Shaping a nanobody against the RimI acetylase of Aliiroseovarius

A binder at this site has to cover exposed aliphatic and aromatic side chains on a mostly helical surface, while also accommodating the charged groups, amides and loop backbone around them. The target is the ribosomal protein S18 acetylase RimI from Aliiroseovarius, and the binder is a nanobody. All structures and binding effects here are inferred by computation, not measured.

Target sequence: MLTIERARFPQDAQIVATLFLGYIAFLFDRSPEERENIQKKYDPDKIDDLVTGFSQIHARPHGDLLLAYHGEKPVGCGMMRMLEDGIAEIQRVFVTDEARGLGAGKALTLALMDQARKDGHSSVRLDTGRALVEASGLYEKLGFKECAPYHQETPYLDHLIRYYERPL

Starting nanobody: QLQLVESGGGLVQPGGSLRLSCEASGFTTPPPLMGWYRQAPGKQRELVAFIFNTGTAGYADSVKGRFTISRDNAKNTVYLQMNSLRPEDTAIYYCAAFRGSGGYPSIYWGKGTPVTVSS

A model of the two together, with the target as the first chain:
């Protein structure tokens, strides 16, 4: 049975760290030529600092960090923050292979959109890798439309990324 | 068949040392990341140490300076040298391998090897 729950800190920090180490390993396997660029954004030596940062940026009331469970096992993660007044950003939605076919990525995205709507945002944005066509298909089916890049912090990754937006 | 098999656990006195090994079989290329977790009775499984196939390693604060993780990519094997062992290190130690070549993040777990630190 698939359930979506808000991560609690420090209680769920090890779960988030484990899932995110898997996400970094996934990025390394999918884009080995981009390993150095990925490490600039997600330095694995600093996994504890990364997770602490996630717990602060993606905390209520201005953000959210959700975990997907298959039974008792954590199988996915998704994050949200306020990008600017009225606009939320969904970040780092990913699921493990064990959750394949369960709709966990969709469930995480819908739950984050619901929370963004409850938080008073009128639109939502996200980005996804160009090589991850399954994710783009999901977001397009959920009503997202591709938009211009809006990140300024990681321009060295823009050639690998599609940006999307949707009214809430 | 992708498998992780731990070995090297056992009973040791406080202050002693153990070396754990984990052989990963069925992987066509070295996993980008391997690690050690542990779980004491009644507690959550916790990260102990991890190491990337580049050699970059990290440790939980509770084991820094006492434990050293290493790997041999040619053998697909990860090691954990545990020195200055304390009763608090008593747990089942699990090997983990992390990979994404199948289009999703995948986490593989061993069956675990028990470590008991007791007088």

Numbering is sequential along each chain, with no antibody scheme applied. At the start, the binder's Pro32 and Leu33 (CDR1) and Phe98 (CDR3) lie along the target helix carrying Leu21 and Ala25, while Phe50 and Phe52 (CDR2) meet target Pro44. CDR3 also reaches the target's Asp29 and the loop around its Asp97.

Trial 1 makes the mutation G100F, and predicted affinity is lower. In CDR3, Gly100 forms a backbone hydrogen bond to target Asp29. Phenylalanine gives that up and lies against the target's Leu21, Ile24, Ala25, Phe28 and Pro44, with the nanobody docked differently. These hydrophobic contacts apparently do not make up for the original arrangement, and the starting design remains the current lead.

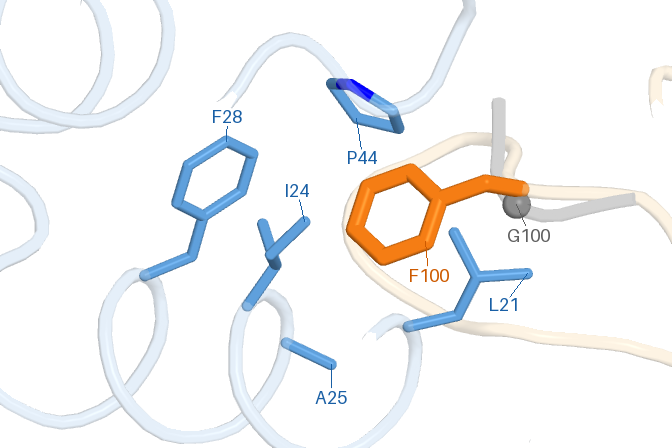
G100F with the old binder laid onto the new pose, showing the old side chain in gray, the new one in orange, and target Leu21, Ile24, Ala25, Phe28 and Pro44 in blue. Each close-up shows one of several predicted models, with close polar atoms joined by dashes; some don't hold up in repeat predictions, and the text doesn't count them.

With G100Y in trial 2, computed binding goes down sharply. The bond to Asp29 gives way to one with the backbone of target Gly22, and the tyrosine touches Gly22, Ala25 and Phe26. Despite some gains elsewhere, binder Pro32 loses target Ala25 and Asp29, and binder Phe98 loses Leu21. The ring seems to fit at its neighbours' expense.

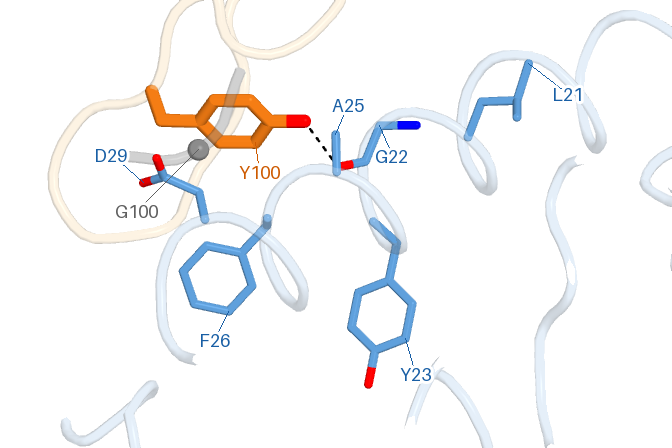
G100Y beside target Leu21, Gly22, Tyr23, Ala25, Phe26 and Asp29.

Trial 3, A57P in CDR2, is predicted to improve binding. Alanine only grazes target Asp45, and proline is similarly peripheral to Pro44 and Asp45. The gains appear nearby, where binder Phe52 now meets target Gln39 and binder Thr54 and Thr56 hydrogen bond to it. A small adjustment of the loop may be responsible. The A57P design becomes the current lead.

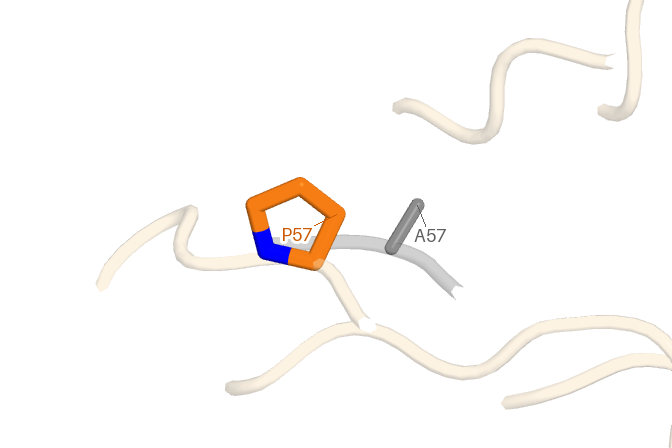
A57P, with no target residue close enough to be drawn.

In trial 4, G100I underperforms the current lead in silico by a wide margin. The backbone bond to Asp29 disappears, and the nanobody adopts another orientation, with isoleucine against the target's Leu21, Ile24, Ala25 and Pro44. A beta-branched residue has much less backbone freedom than glycine, which may keep CDR3 from holding its earlier shape.

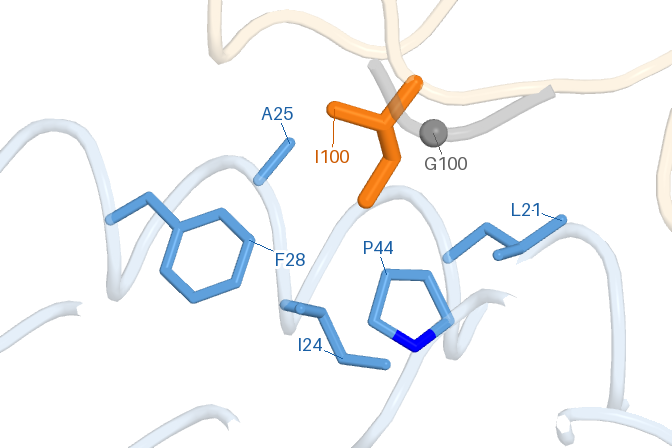
G100I with target Leu21, Ile24, Ala25, Phe28 and Pro44, the old binder laid onto the new pose.

Trial 5 introduces T56V, and predicted affinity is essentially unchanged. Valine resembles this CDR2 threonine in shape but has no hydroxyl, so the hydrogen bond to target Gln39 is replaced by van der Waals contact with Gln39 and Pro44. That bond appears to be replaceable. The current lead keeps Thr56.

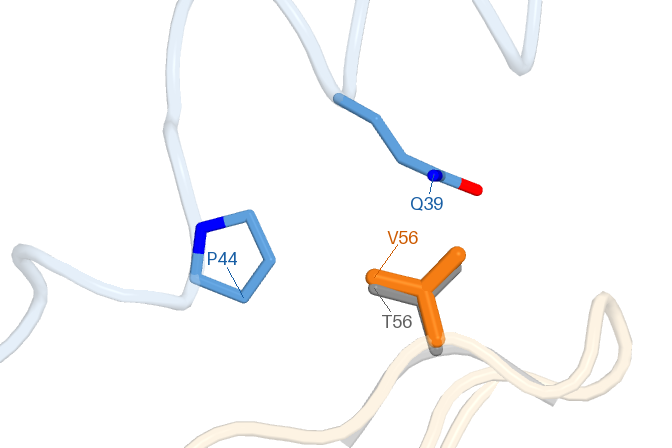
T56V beside target Gln39 and Pro44.

G100M, in trial 6, is predicted to impair binding severely. Where the glycine design bonds to target Asp29, this variant cannot be placed reliably on the target, so there are no new contacts to interpret. Even a flexible, unbranched side chain seems hard to accommodate here.

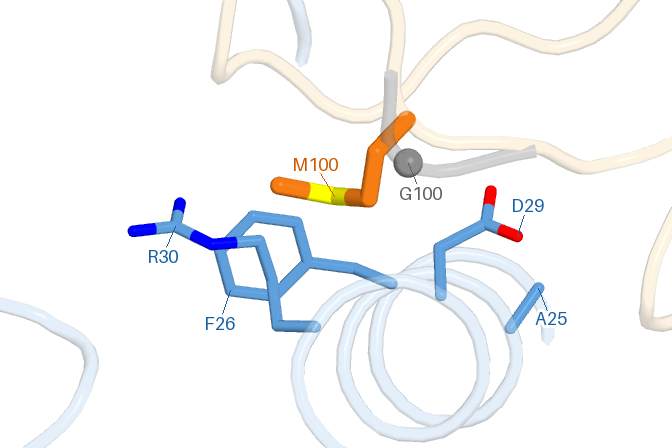
G100M laid onto the earlier design's pose, with target Ala25, Phe26, Asp29 and Arg30.

Trial 7 tests F50Y, and computed binding stays about level. The CDR2 ring still rests on the target's Leu21, Pro44 and Ile47, and tyrosine adds a hydrogen bond to the Pro44 backbone. Other contacts come and go. The ring probably does the useful work, while the new bond may only repay the cost of taking a hydroxyl out of water. Phe50 stays.

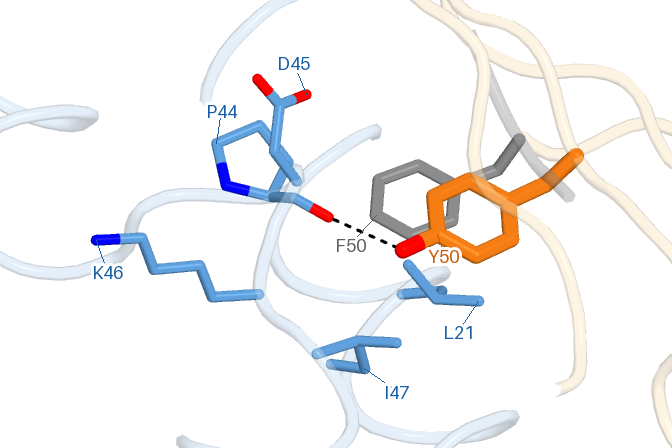
F50Y among target Leu21, Pro44, Asp45, Lys46 and Ile47.

For L33I in trial 8, predicted affinity is higher. In the current lead, this CDR1 leucine touches only target Leu21, whereas isoleucine also reaches Ile24 and Ala25 on the next helical turn. The side chains are isomers, so the benefit probably comes from shape, with branching nearer the backbone suiting this nonpolar face. Some contacts lapse elsewhere, including the backbone bond from binder Ser101 to target Asp29. L33I is carried forward with A57P.

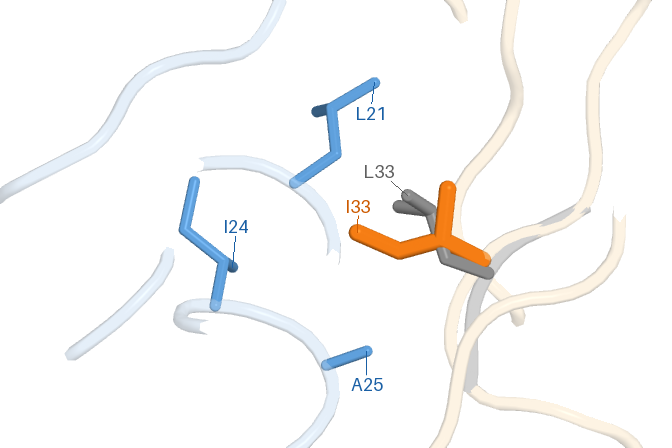
L33I against target Leu21, Ile24 and Ala25.

Trial 9, T56S, performs about as well as the current lead in silico. Serine preserves the hydrogen bond to target Gln39 and the contact with Pro44, although binder Phe52 loses target Ile24 and binder Asn53 loses its bond to Arg35. Together with the valine result, this suggests that either the methyl or the hydroxyl of Thr56 can be spared. Threonine is retained.

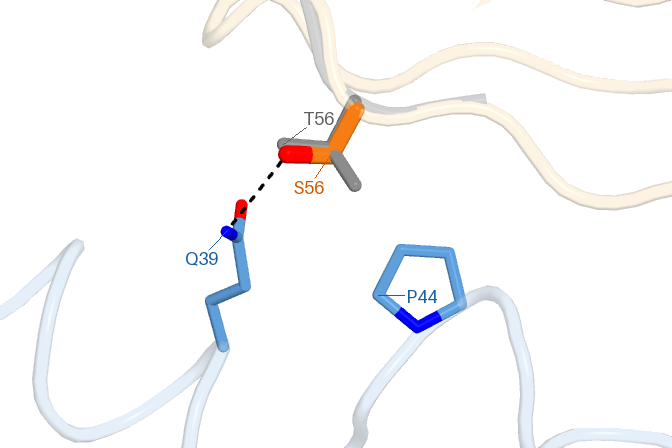
T56S beside target Gln39 and Pro44.

Trial 10 makes F50E, and predicted affinity is much lower. The ring that covered target Leu21, Pro44 and Ile47 is gone, and the nanobody shifts, with glutamate forming a salt bridge to target Lys106. CDR2 also loses contacts with the target's Gln39 and Arg35. Burying a carboxylate on a nonpolar patch is costly, which plausibly explains why tyrosine is tolerated here and glutamate is not.

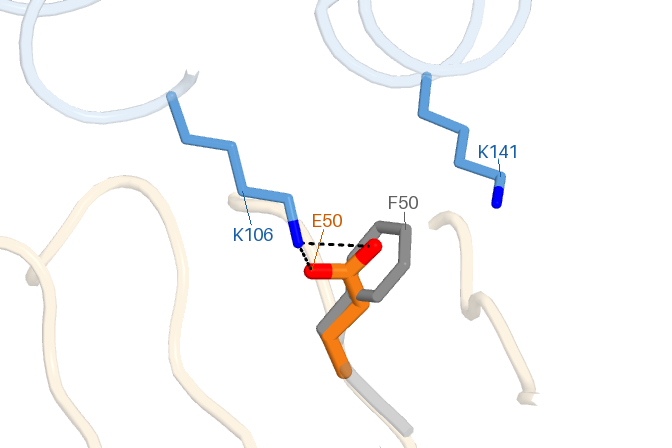
F50E with target Lys106 and Lys141, the old binder laid onto the new pose.

With P57T in trial 11, computed binding hardly moves. Threonine, like proline, only brushes target Asp45, though binder Phe52 and Thr56 lose interactions with target Gln39. Since threonine does about as well, proline's rigidity alone is unlikely to account for the earlier gain over alanine, and the contacts leave the cause unsettled. Pro57 remains in the current lead.

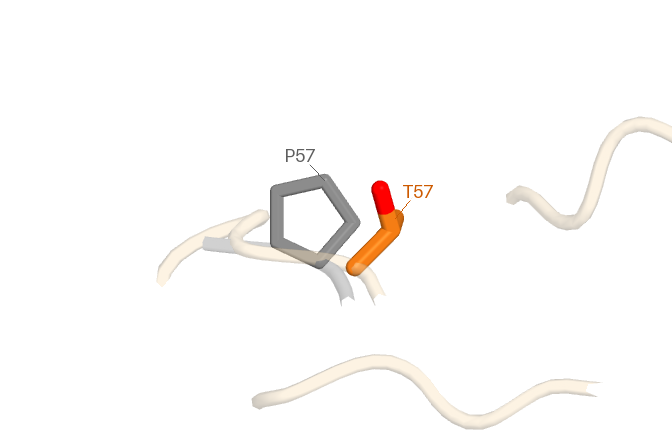
P57T, with no target residue near enough to be drawn.

In trial 12, P105I outperforms the current lead in silico. This CDR3 proline touches the target's Gly22, Phe26 and Val95 and pairs backbone to backbone with Asp97. Isoleucine gives up Phe26, keeps the rest, and extends to Tyr23, Phe94 and Thr96. It also adds a main-chain hydrogen bond with target Val95. Proline has no amide hydrogen to donate, so the mutation probably helps through both backbone pairing and fuller hydrophobic contact. It joins A57P and L33I.

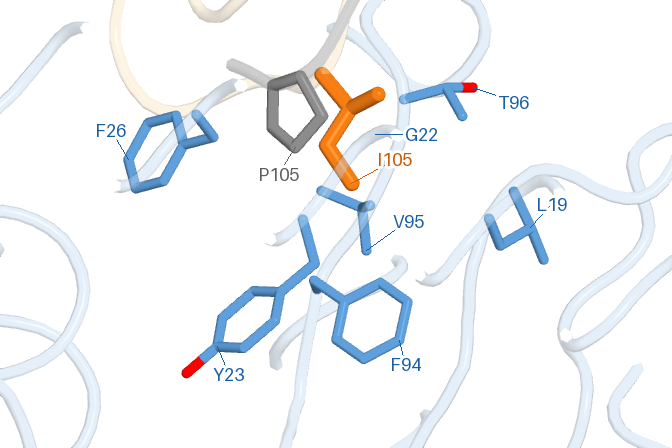
P105I among target Leu19, Gly22, Tyr23, Phe26, Phe94, Val95 and Thr96.

Trial 13 brings F98N, and computed binding goes down steeply. In CDR3, Phe98 spans the target's Thr18, Leu21 and Gly22. Asparagine hydrogen bonds to Thr18 but leaves Leu21 and Gly22, and the nanobody sits differently. A glycine in a helix leaves a flat spot that suits a ring, and a small amide likely cannot cover it.

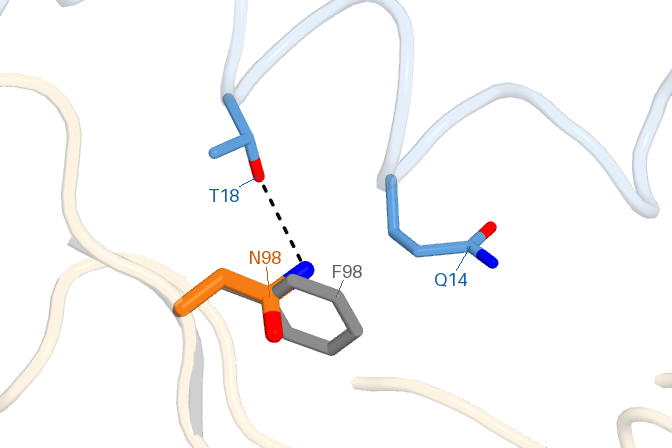
F98N with target Gln14 and Thr18, the old binder laid onto the new pose.

G100K, in trial 14, is predicted to impair binding. Lysine keeps the backbone hydrogen bond to target Asp29 and lies against Phe26 and Asp29, while binder Arg99 loses its packing against that aspartate. Loss of the backbone bond therefore cannot explain every result at position 100. More likely, the loop needs glycine's small size or conformational freedom.

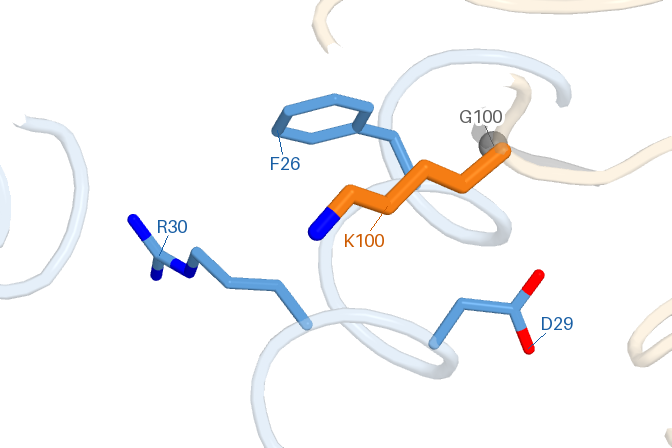
G100K beside target Phe26, Asp29 and Arg30.

Trial 15, N53S, leaves predicted affinity about the same. Both asparagine and serine at this CDR2 position only skim the target's Phe28 and Arg35, so there seems little to gain or lose by shortening the side chain. Asn53 is kept.

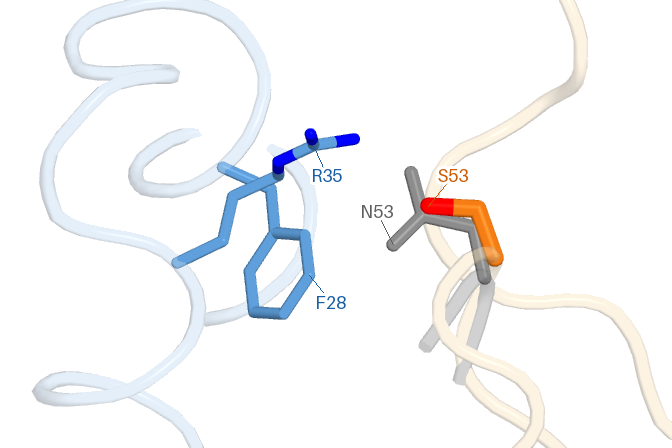
N53S near target Phe28 and Arg35.

The best design overall is L33I+A57P+P105I. Its predicted affinity is much higher than that of the starting nanobody, and its interface is modelled with confidence.

Final sequence: QLQLVESGGGLVQPGGSLRLSCEASGFTTPPPIMGWYRQAPGKQRELVAFIFNTGTPGYADSVKGRFTISRDNAKNTVYLQMNSLRPEDTAIYYCAAFRGSGGYISIYWGKGTPVTVSS

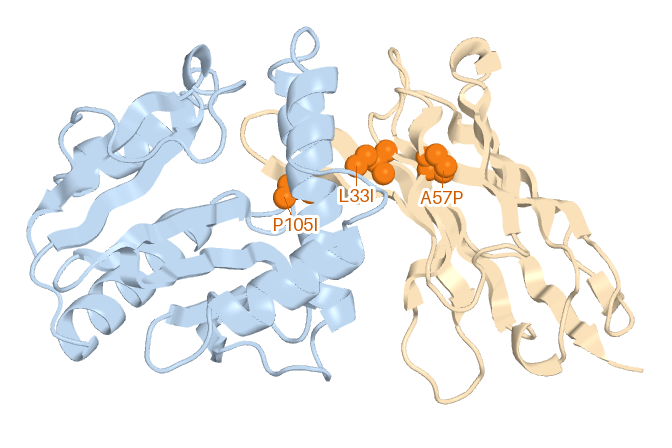
The whole final complex, with the target in pale blue, the binder in pale orange and the side chains of L33I+A57P+P105I as orange spheres.

Against this target, the predictions favor well-fitted nonpolar side chains over the helix around Leu21 and the neighbouring Pro44. On the binder, that means isoleucine at 33, an aromatic ring at 50 (phenylalanine or tyrosine) and phenylalanine at 98. At 105 they favor isoleucine, which offers both a hydrophobic side chain and a backbone able to pair with target Val95 and Asp97. The binder's Pro32, Tyr37, Phe52, Arg99 and Tyr104 also sit in the modelled interface, but no mutation tests their importance.

The CDR2 rim is more permissive in these models, accepting serine at 53, serine or valine at 56, and proline or threonine at 57. The predictions argue against a carboxylate at 50, a small amide at 98, and any large side chain in place of Gly100, whether aromatic, aliphatic or charged. They favor closer fit within the existing pose over new contacts that come with moving the nanobody.